The target was DNA polymerase III from the Terrabacteria group.

Target sequence: MKQKYRKQKKRGKYTKKIIDDYCVIDLETTGLSWADDKIIEVGILKIRNQQIIDKYSQLINPEREVSPFITKLTGITNDMLLGMPTLDEIRDDVFSFIGDDILLGHNTSFDLNFVANQFHIDIENEYMDTLQFCRKVYPHMKHHRLTDMVQYLNLSNNEHRSIADCIATYELYEKIKIEIEDKKISL

Starting binder sequence: PTLEEVVDFILPKLRVYIKEYNGALTVEEYLEIMVDAALGHFSQVFDFYLKNKEEVAKRLKEKLSQ

The two are predicted to dock like this:
């Protein structure tokens, strides 16, 4: 069956480049679909020469009520979101922070589809995806969720926080770079 | 989480997948595409789904049929 390439055309190209300068992005959302659901937290790390040099973290007023179930899943309450800026209000800050960096995430297309479609802007930045890298590097693991990789590799994790997930994703990528060199794996 | 909470959480994304792939797959096949990727962003939903695949798929089929 032909893959639906046209699902979203506002994100940049996937890359397997090995790099030392990039941003890590992670979102909390109210659900699985950028068409139906809202971004409620954004976390971004800026990496230079393999080091974290800056971070951006913001809770976002979705301009609708978050259900008790979503609060249960995310740990983010309506009270926490009250008085926070909207997506439109932080757009320039987010894109100024990201600049032209290659973007890294864990299942990064999920996050970038939300960003592109809810900020209403094409994202030309290339992106990398530790989920796809993990499937190649650790093929015998049954699942490759970020939480599975945190447990398997003993990575830093401060559950329920976008920045904490960014830190884990950063550590995962840096470990993957070592593993592919040591084991002569081709991504 | 309850079965109904999980089913209601998944259903909108499932409807998007069905439309995007022109209904070419079974509900079970669509759910497998969602495993590790979209569901992996929500560990409680992911864990519930893995333990209750048949019940989740059955309830989703019921909701799609109405």
């Amino acid at each position: 069956m032909k893959q639906k390439y046209r699902k979203q055309k506002k994100r940049g190209k996937y890359t397997k480049k090995i790099i030392d300068d990039y941003c890590v992005i992670d979102l909390e959302t109210t659900g699985l679909s950028w068409a139906d659901d809202k971004i409620i937290e954004v976390g971004i790390l800026k990496i230079r020469n393999q080091q974290i040099i800056d971070k951006y973290s913001q809770l976002i007023n979705p301009e609708r009520e978050v259900s008790p179930f979503i609060t249960k899943l995310t740990g983010i309450t309506n009270d926490m979101l009250l008085g926070m800026p909207t997506l439109d209000e932080i757009r320039d800050d987010v894109f100024s922070f990201i600049g032209d960096d290659i973007l890294l995430g864990h299942n990064t297309s999920f996050d970038l589809n939300f960003v592109a479609n809810q900020f209403h802007i094409d994202i030309e930045n290339e992106y990398m995806d530790t989920l796809q890298f993990c499937r190649k590097v650790y093929p015998h693991m049954k699942h490759h969720r970020l939480t599975d990789m945190v447990q398997y590799l003993n990575l830093s994790n401060n559950e329920h926080r976008s920045i904490a997930d960014c830190i884990a994703t950063y550590e995962l990528y840096e470990k993957i770079k070592i593993e592919i060199e040591d084991k002569k794996i081709s991504l | 989480p309850t079965l109904e909470e999980v089913v209601d959480f998944i259903l909108p994304k499932l409807r998007v997948y069905i439309k995007e792939y022109n209904g070419a797959l079974t509900v079970e096949e669509y759910l497998e595409i969602m495993v590790d990727a979209a569901l992996g962003h929500f560990s409680q939903v992911f864990d519930f789904y893995l333990k209750n695949k048949e019940e989740v798929a059955k309830r989703l089929k019921e909701k799609l049929s109405q």

Every structure and every effect on binding described here was predicted by computation rather than measured.

## Design 1: Ala37→Tyr and His41→Phe

With Ala37→Tyr and His41→Phe in its second helix, the binder was expected to be weaker than the starting design. Tyr37 kept the backbone hydrogen bond to the target's Asn107 and added packing against that residue and Leu131. Phe41, whose ring has no polar atoms, gave up histidine's hydrogen bond to Asn107 and its packing on the target's Phe110, lying instead against Thr29 and Thr74. That exchange may have outweighed the new packing, although neither change was tested alone.

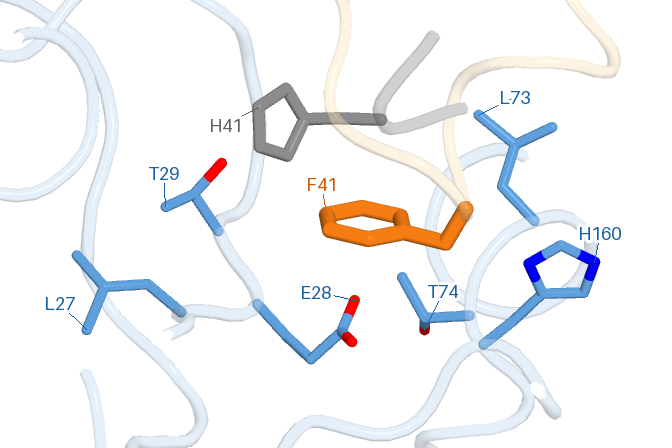
His41→Phe near the target's Thr29 and Thr74, with the old binder overlaid on the new pose; the old side chain is gray, the new one orange and target residues blue. These views use one predicted model apiece and draw its polar contacts as dashes; only those that persist from model to model count as bonds in the text.

## Design 2: Phe9→Trp

Phe9→Trp, in the first helix, was expected to reduce affinity greatly. Phenylalanine had rested on a largely nonpolar target patch formed by Gly31, Leu32, Phe69, Ile70 and Leu73. Tryptophan lost Ile70 and Leu73, which suggested that its larger ring could not settle into the same space.

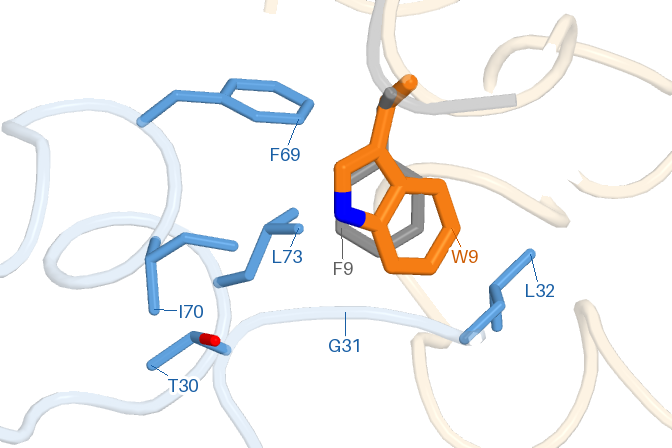
Phe9→Trp among the target's Gly31, Leu32, Phe69, Ile70 and Leu73.

## Design 3: Ile10→Arg and Leu25→Tyr

The design combining Ile10→Arg in the first helix with Leu25→Tyr in a loop came out behind in the prediction. Ile10 had only grazed the target's Leu32, Leu25 had made no lasting contact, and neither replacement engaged the target. The binder's His41 even gained a hydrogen bond to the backbone of target Leu27, so the contacts did not explain the decline.

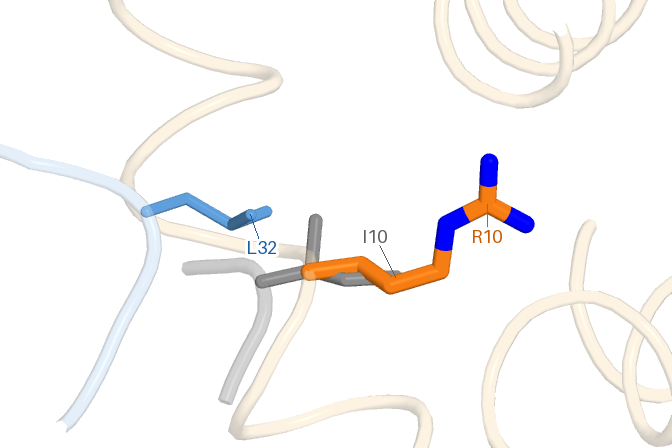
Ile10→Arg beside the target's Leu32.

## Design 4: Glu20→Trp and Phe42→Leu

The modelled interaction got weaker with Glu20→Trp and Phe42→Leu. Position 20, in the first helix, stayed clear of the target. In the loop between the second and third helices, Phe42 had covered the target's Gly31, Leu32 and Leu73, whereas the smaller leucine missed Leu32. Thinner nonpolar packing was a plausible cause, though the binder's Asp36 also lost its hydrogen bond to target His143.

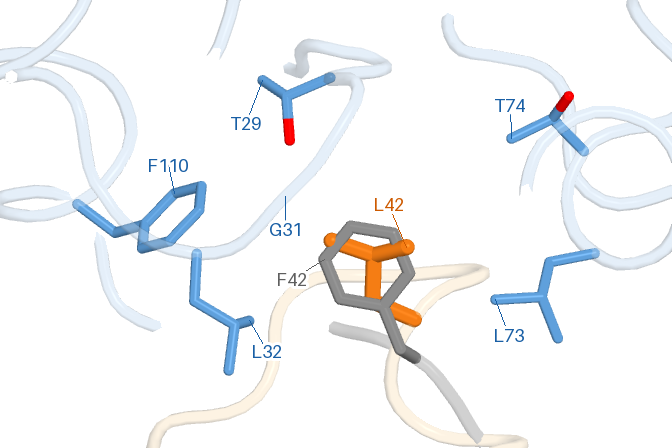
Phe42→Leu with the target's Gly31, Leu32 and Leu73.

## Design 5: Glu5→Gly and Asp36→Gln

Together, Glu5→Gly and Asp36→Gln were expected to reduce affinity. Glu5, in the first helix, had packed against the target's Phe69 and formed a salt bridge with Lys72; glycine, which also tends to destabilize helices, retained only a faint contact with Phe69. In the second helix, Gln36 still hydrogen-bonded to the target's His143 and added a backbone hydrogen bond to Arg135, but no longer packed on the histidine. Either position could have contributed.

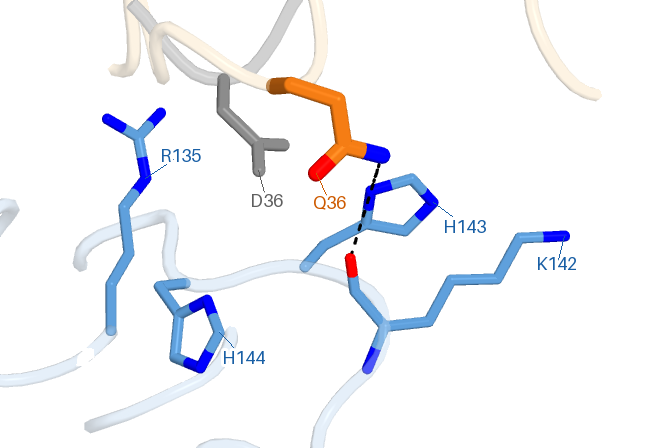
Asp36→Gln near the target's Arg135 and His143.

## Design 6: Ser43→Asn

Ser43→Asn, in the third helix, was expected to enhance affinity, and this design replaced the starting one as the running best. Serine had scarcely reached the target's Arg145 and Thr147, whereas the longer asparagine formed a hydrogen bond with Arg145. An amide oxygen is a good acceptor for arginine, and this bond probably more than offset the loss of packing between the binder's Val45 and target Phe69.

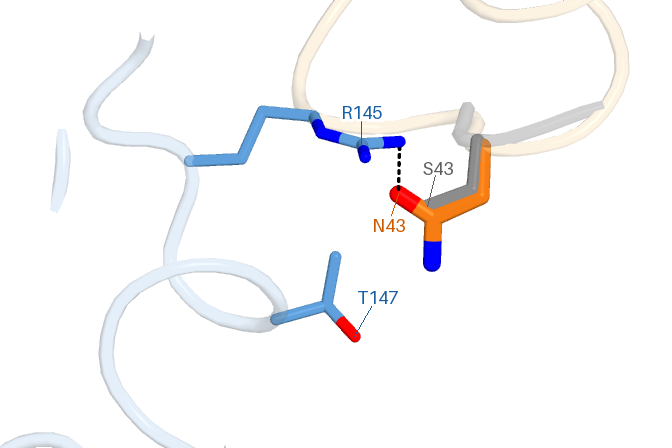
Ser43→Asn beside the target's Arg145 and Thr147.

## Design 7: Lys13→Trp and Gln44→Phe

Adding Lys13→Trp and Gln44→Phe to the running best gave what was expected to be a much weaker binder. In the first helix, Trp13 packed on the target's Leu32 as lysine had. In the third, Phe44 preserved the packing against the target's Lys72 and Leu73 but could not reproduce glutamine's hydrogen bond to the Lys72 backbone. The missing bond was the more visible suspect, although the changes came as a pair.

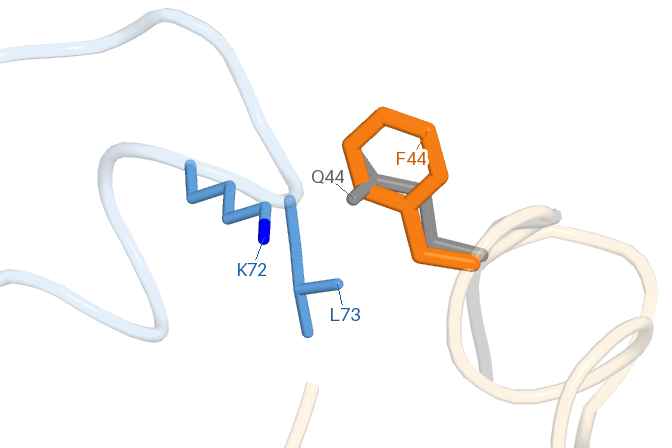
Gln44→Phe against the target's Lys72 and Leu73.

## Design 8: Gln44→Met

With Gln44→Met alone, the modelled interaction got much weaker. Methionine resembles glutamine in size and still packed on the target's Lys72 and Leu73, but has no side-chain donor for the Lys72 backbone. Elsewhere, the binder's His41 lost its bond to target Asn107, and its Phe46 left target His143. Both nonpolar replacements therefore suggested that position 44 needed to make a hydrogen bond as well as fill space.

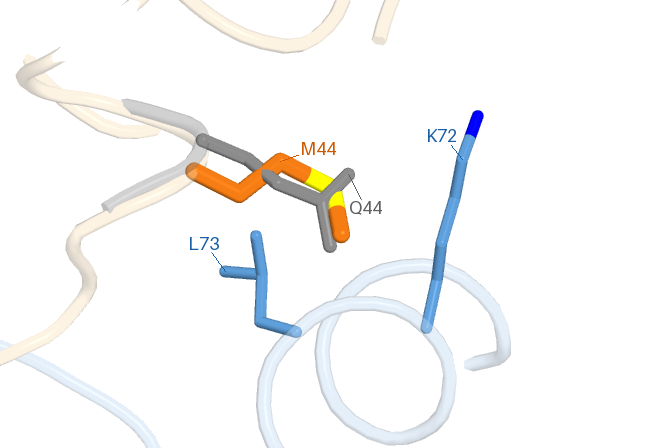
Gln44→Met against the target's Lys72 and Leu73.

## Design 9: Phe48→Tyr

The design carrying Phe48→Tyr, in the third helix, came out far behind in the prediction. Neither ring made steady contact with the target, yet the hydrogen bonds from binder His41 to target Asn107 and from binder Asn43 to target Arg145 both disappeared. The added hydroxyl may have disturbed the binder's own packing, and with it the placement of these residues.

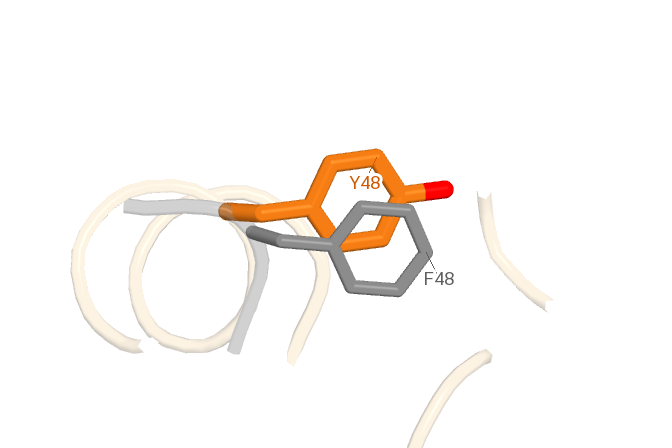
Phe48→Tyr, with no target residue close enough to be drawn.

## Design 10: Phe42→Val and Leu50→Met

Phe42→Val with Leu50→Met was expected to yield a weaker binder. The short valine kept the target's Leu73 but lost Gly31 and Leu32. In the third helix, Met50 only brushed the target's His143, against which leucine had packed. Both changes thinned the interface, and the result agreed with design 4 in suggesting that position 42 benefited from a large ring.

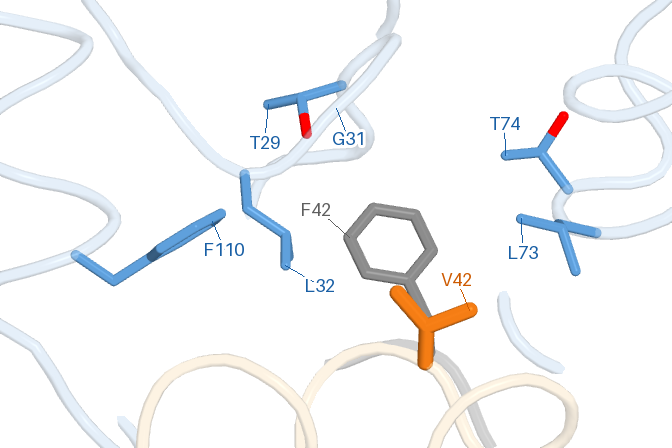
Phe42→Val with the target's Gly31, Leu32 and Leu73.

## Design 11: Tyr17→Ile

Tyr17→Ile left the modelled interaction about the same, and the running best was retained. Neither side chain at this first-helix position made lasting contact with the target, which was consistent with its tolerance of a different shape.

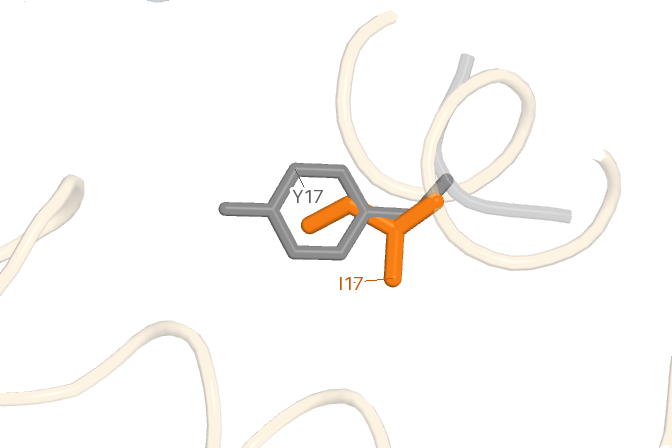
Tyr17→Ile, with no target residue near enough to be shown.

## Design 12: Phe9→Asn and Lys13→Trp

Phe9→Asn and Lys13→Trp, both in the first helix, were expected to reduce affinity sharply. Of the target patch that phenylalanine had covered, the small, polar asparagine reached only Phe69. Trp13 touched the target's Phe110 as well as Leu32, but the binder shifted, and its His41 lost both Asn107 and Phe110 on the target. Removal of a hydrophobic anchor was a likely cause, though tryptophan may have contributed.

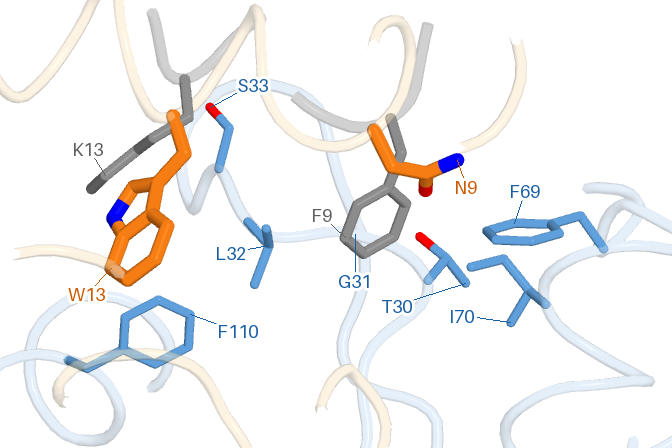
Phe9→Asn and Lys13→Trp near the target's Leu32, Phe69 and Phe110.

## Design 13: Glu5→Asp and Lys13→Gln

The binder with Glu5→Asp and Lys13→Gln came out behind in the prediction. Asp5 still packed on the target's Phe69 and Gln13 on its Leu32, so the contacts offered no clear explanation. Both side chains were shorter, and aspartate suits a helix less well than glutamate, which may have mattered.

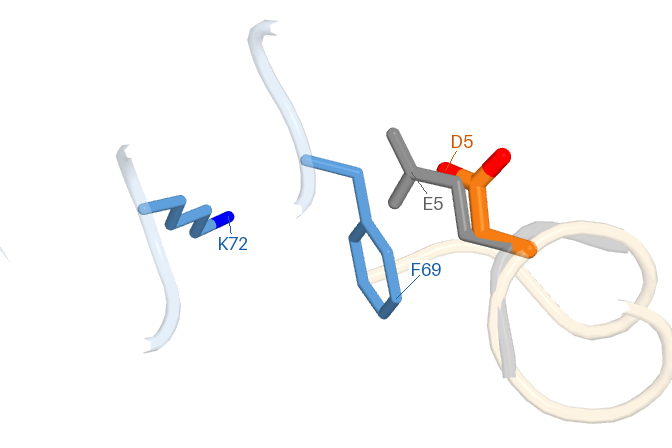
Glu5→Asp beside the target's Phe69 and Lys72.

## Design 14: Gly40→Arg

After Gly40→Arg in the second helix, the modelled interaction got much weaker. Glycine had made only marginal contact with the target's Arg145. Arginine packed against the target's Leu146, His160 and Asp165, hydrogen-bonded to Asn157 and formed a salt bridge with Asp165. However, the binder moved, its His41 lost target Asn107 and Phe110, and its Gln44 lost the bond to target Lys72. The long side chain apparently found room only at the expense of the established interface.

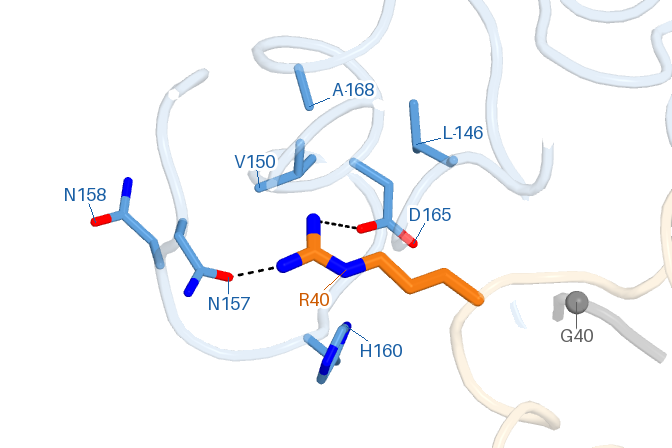
Gly40→Arg near the target's Leu146, Asn157, His160 and Asp165, with the old binder overlaid on the new pose.

## Design 15: Leu39→Ile

Leu39→Ile, also in the second helix, was expected to make a far weaker binder. Leucine had lightly touched the target's Leu32, while isoleucine made no steady contact. The binder's Asp36 also let go of target His143, and its His41 lost the bond to target Asn107. Isoleucine branches closer to the backbone and may have distorted the helix carrying both residues.

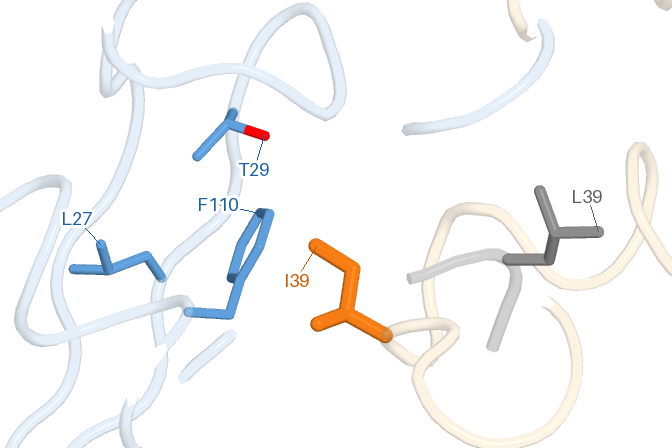
Leu39→Ile near the target's Leu27, Thr29 and Phe110, with the old binder overlaid on the new pose.

## Design 16: Ala37→Gly and Ala38→Pro

With Ala37→Gly and Ala38→Pro in the second helix, the design came out ahead in the prediction and became the running best, retaining Asn43. Gly37 gave up the backbone hydrogen bond to the target's Asn107. Ala38 had merely skimmed the target's Leu32 and Asn107, whereas Pro38 packed on Phe110, and the binder's Asp36 gained a backbone hydrogen bond to target Arg135. Proline rings pack well against aromatic faces, and glycine may have helped the backbone accommodate one, but their contributions could not be separated.

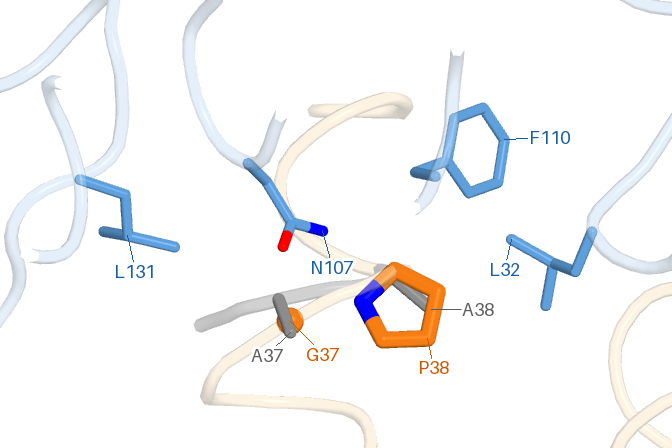
Ala37→Gly and Ala38→Pro near the target's Asn107 and Phe110.

## Design 17: Phe9→Ile

Introduced into the new running best, Phe9→Ile was expected to reduce affinity substantially. Isoleucine kept the target's Leu32 and Phe69 but lost Gly31, Ile70 and Leu73. The binder shifted, separating its Pro38 from target Phe110 and breaking the bond between its His41 and target Asn107. Alongside tryptophan and asparagine, this suggested that the patch required phenylalanine's particular size and shape, beyond hydrophobicity alone.

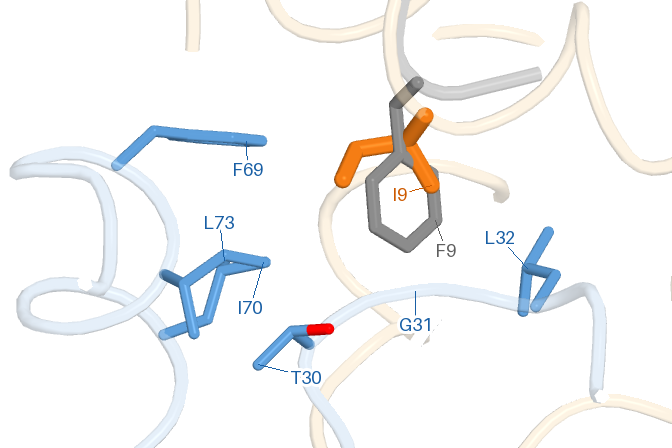
Phe9→Ile among the target's Gly31, Leu32, Phe69, Ile70 and Leu73.

## Design 18: Glu20→Gln

Glu20→Gln was expected to leave affinity essentially unchanged, and it was not carried forward. Neither residue at this first-helix position engaged the target steadily, so the charge appeared to matter little.

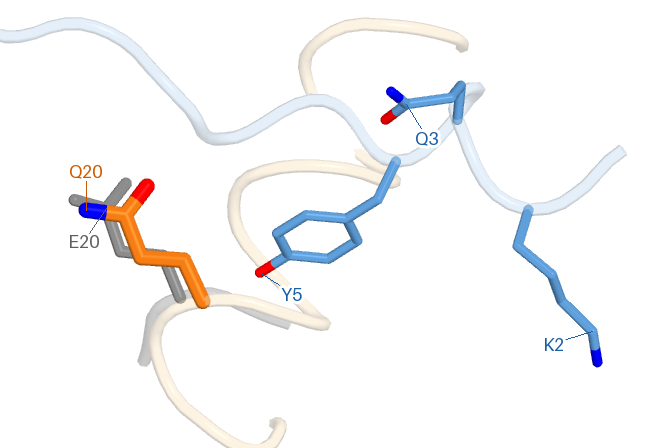
Glu20→Gln with the target's Lys2, Gln3 and Tyr5.

## What the predictions favored

The best design overall was design 16, which carried Ala37→Gly, Ala38→Pro and Ser43→Asn. It was expected to be a much stronger binder than the starting design, and its interface was modelled with confidence.

Final binder sequence: PTLEEVVDFILPKLRVYIKEYNGALTVEEYLEIMVDGPLGHFNQVFDFYLKNKEEVAKRLKEKLSQ

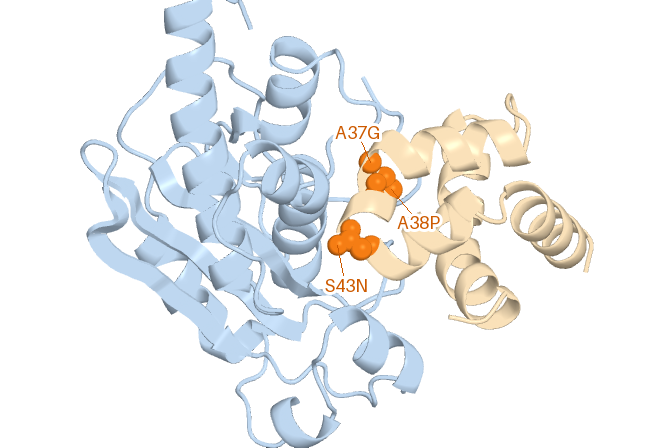
The final complex, with the target in pale blue, the binder in pale orange and side chains that differ from the start as orange spheres.

The predictions favored phenylalanine at binder positions 9 and 42, covering the nonpolar target surface around Gly31, Leu32 and Leu73. Around this core they favored side chains able to form hydrogen bonds: His41 to the target's Asn107, Asn43 to its Arg145 and Gln44 to its Lys72 backbone. Every design that lost the His41 bond came out behind. The Gly37 and Pro38 pair was preferred near the target's Phe110. The binder's Glu5 and Asp47 supplied salt bridges to target Lys72 and Arg145, while its Phe46 and Leu50 packed on target His143, though none was changed in isolation.

The predictions disfavored larger or smaller residues at position 9, nonpolar ones at 44 and the bulk of arginine at 40. Even the conservative Leu39→Ile and Phe48→Tyr were costly, whereas positions 17 and 20 tolerated isoleucine and glutamine. New contacts were favored when they left the hydrophobic core and the hydrogen bonds of His41 and Gln44 in place.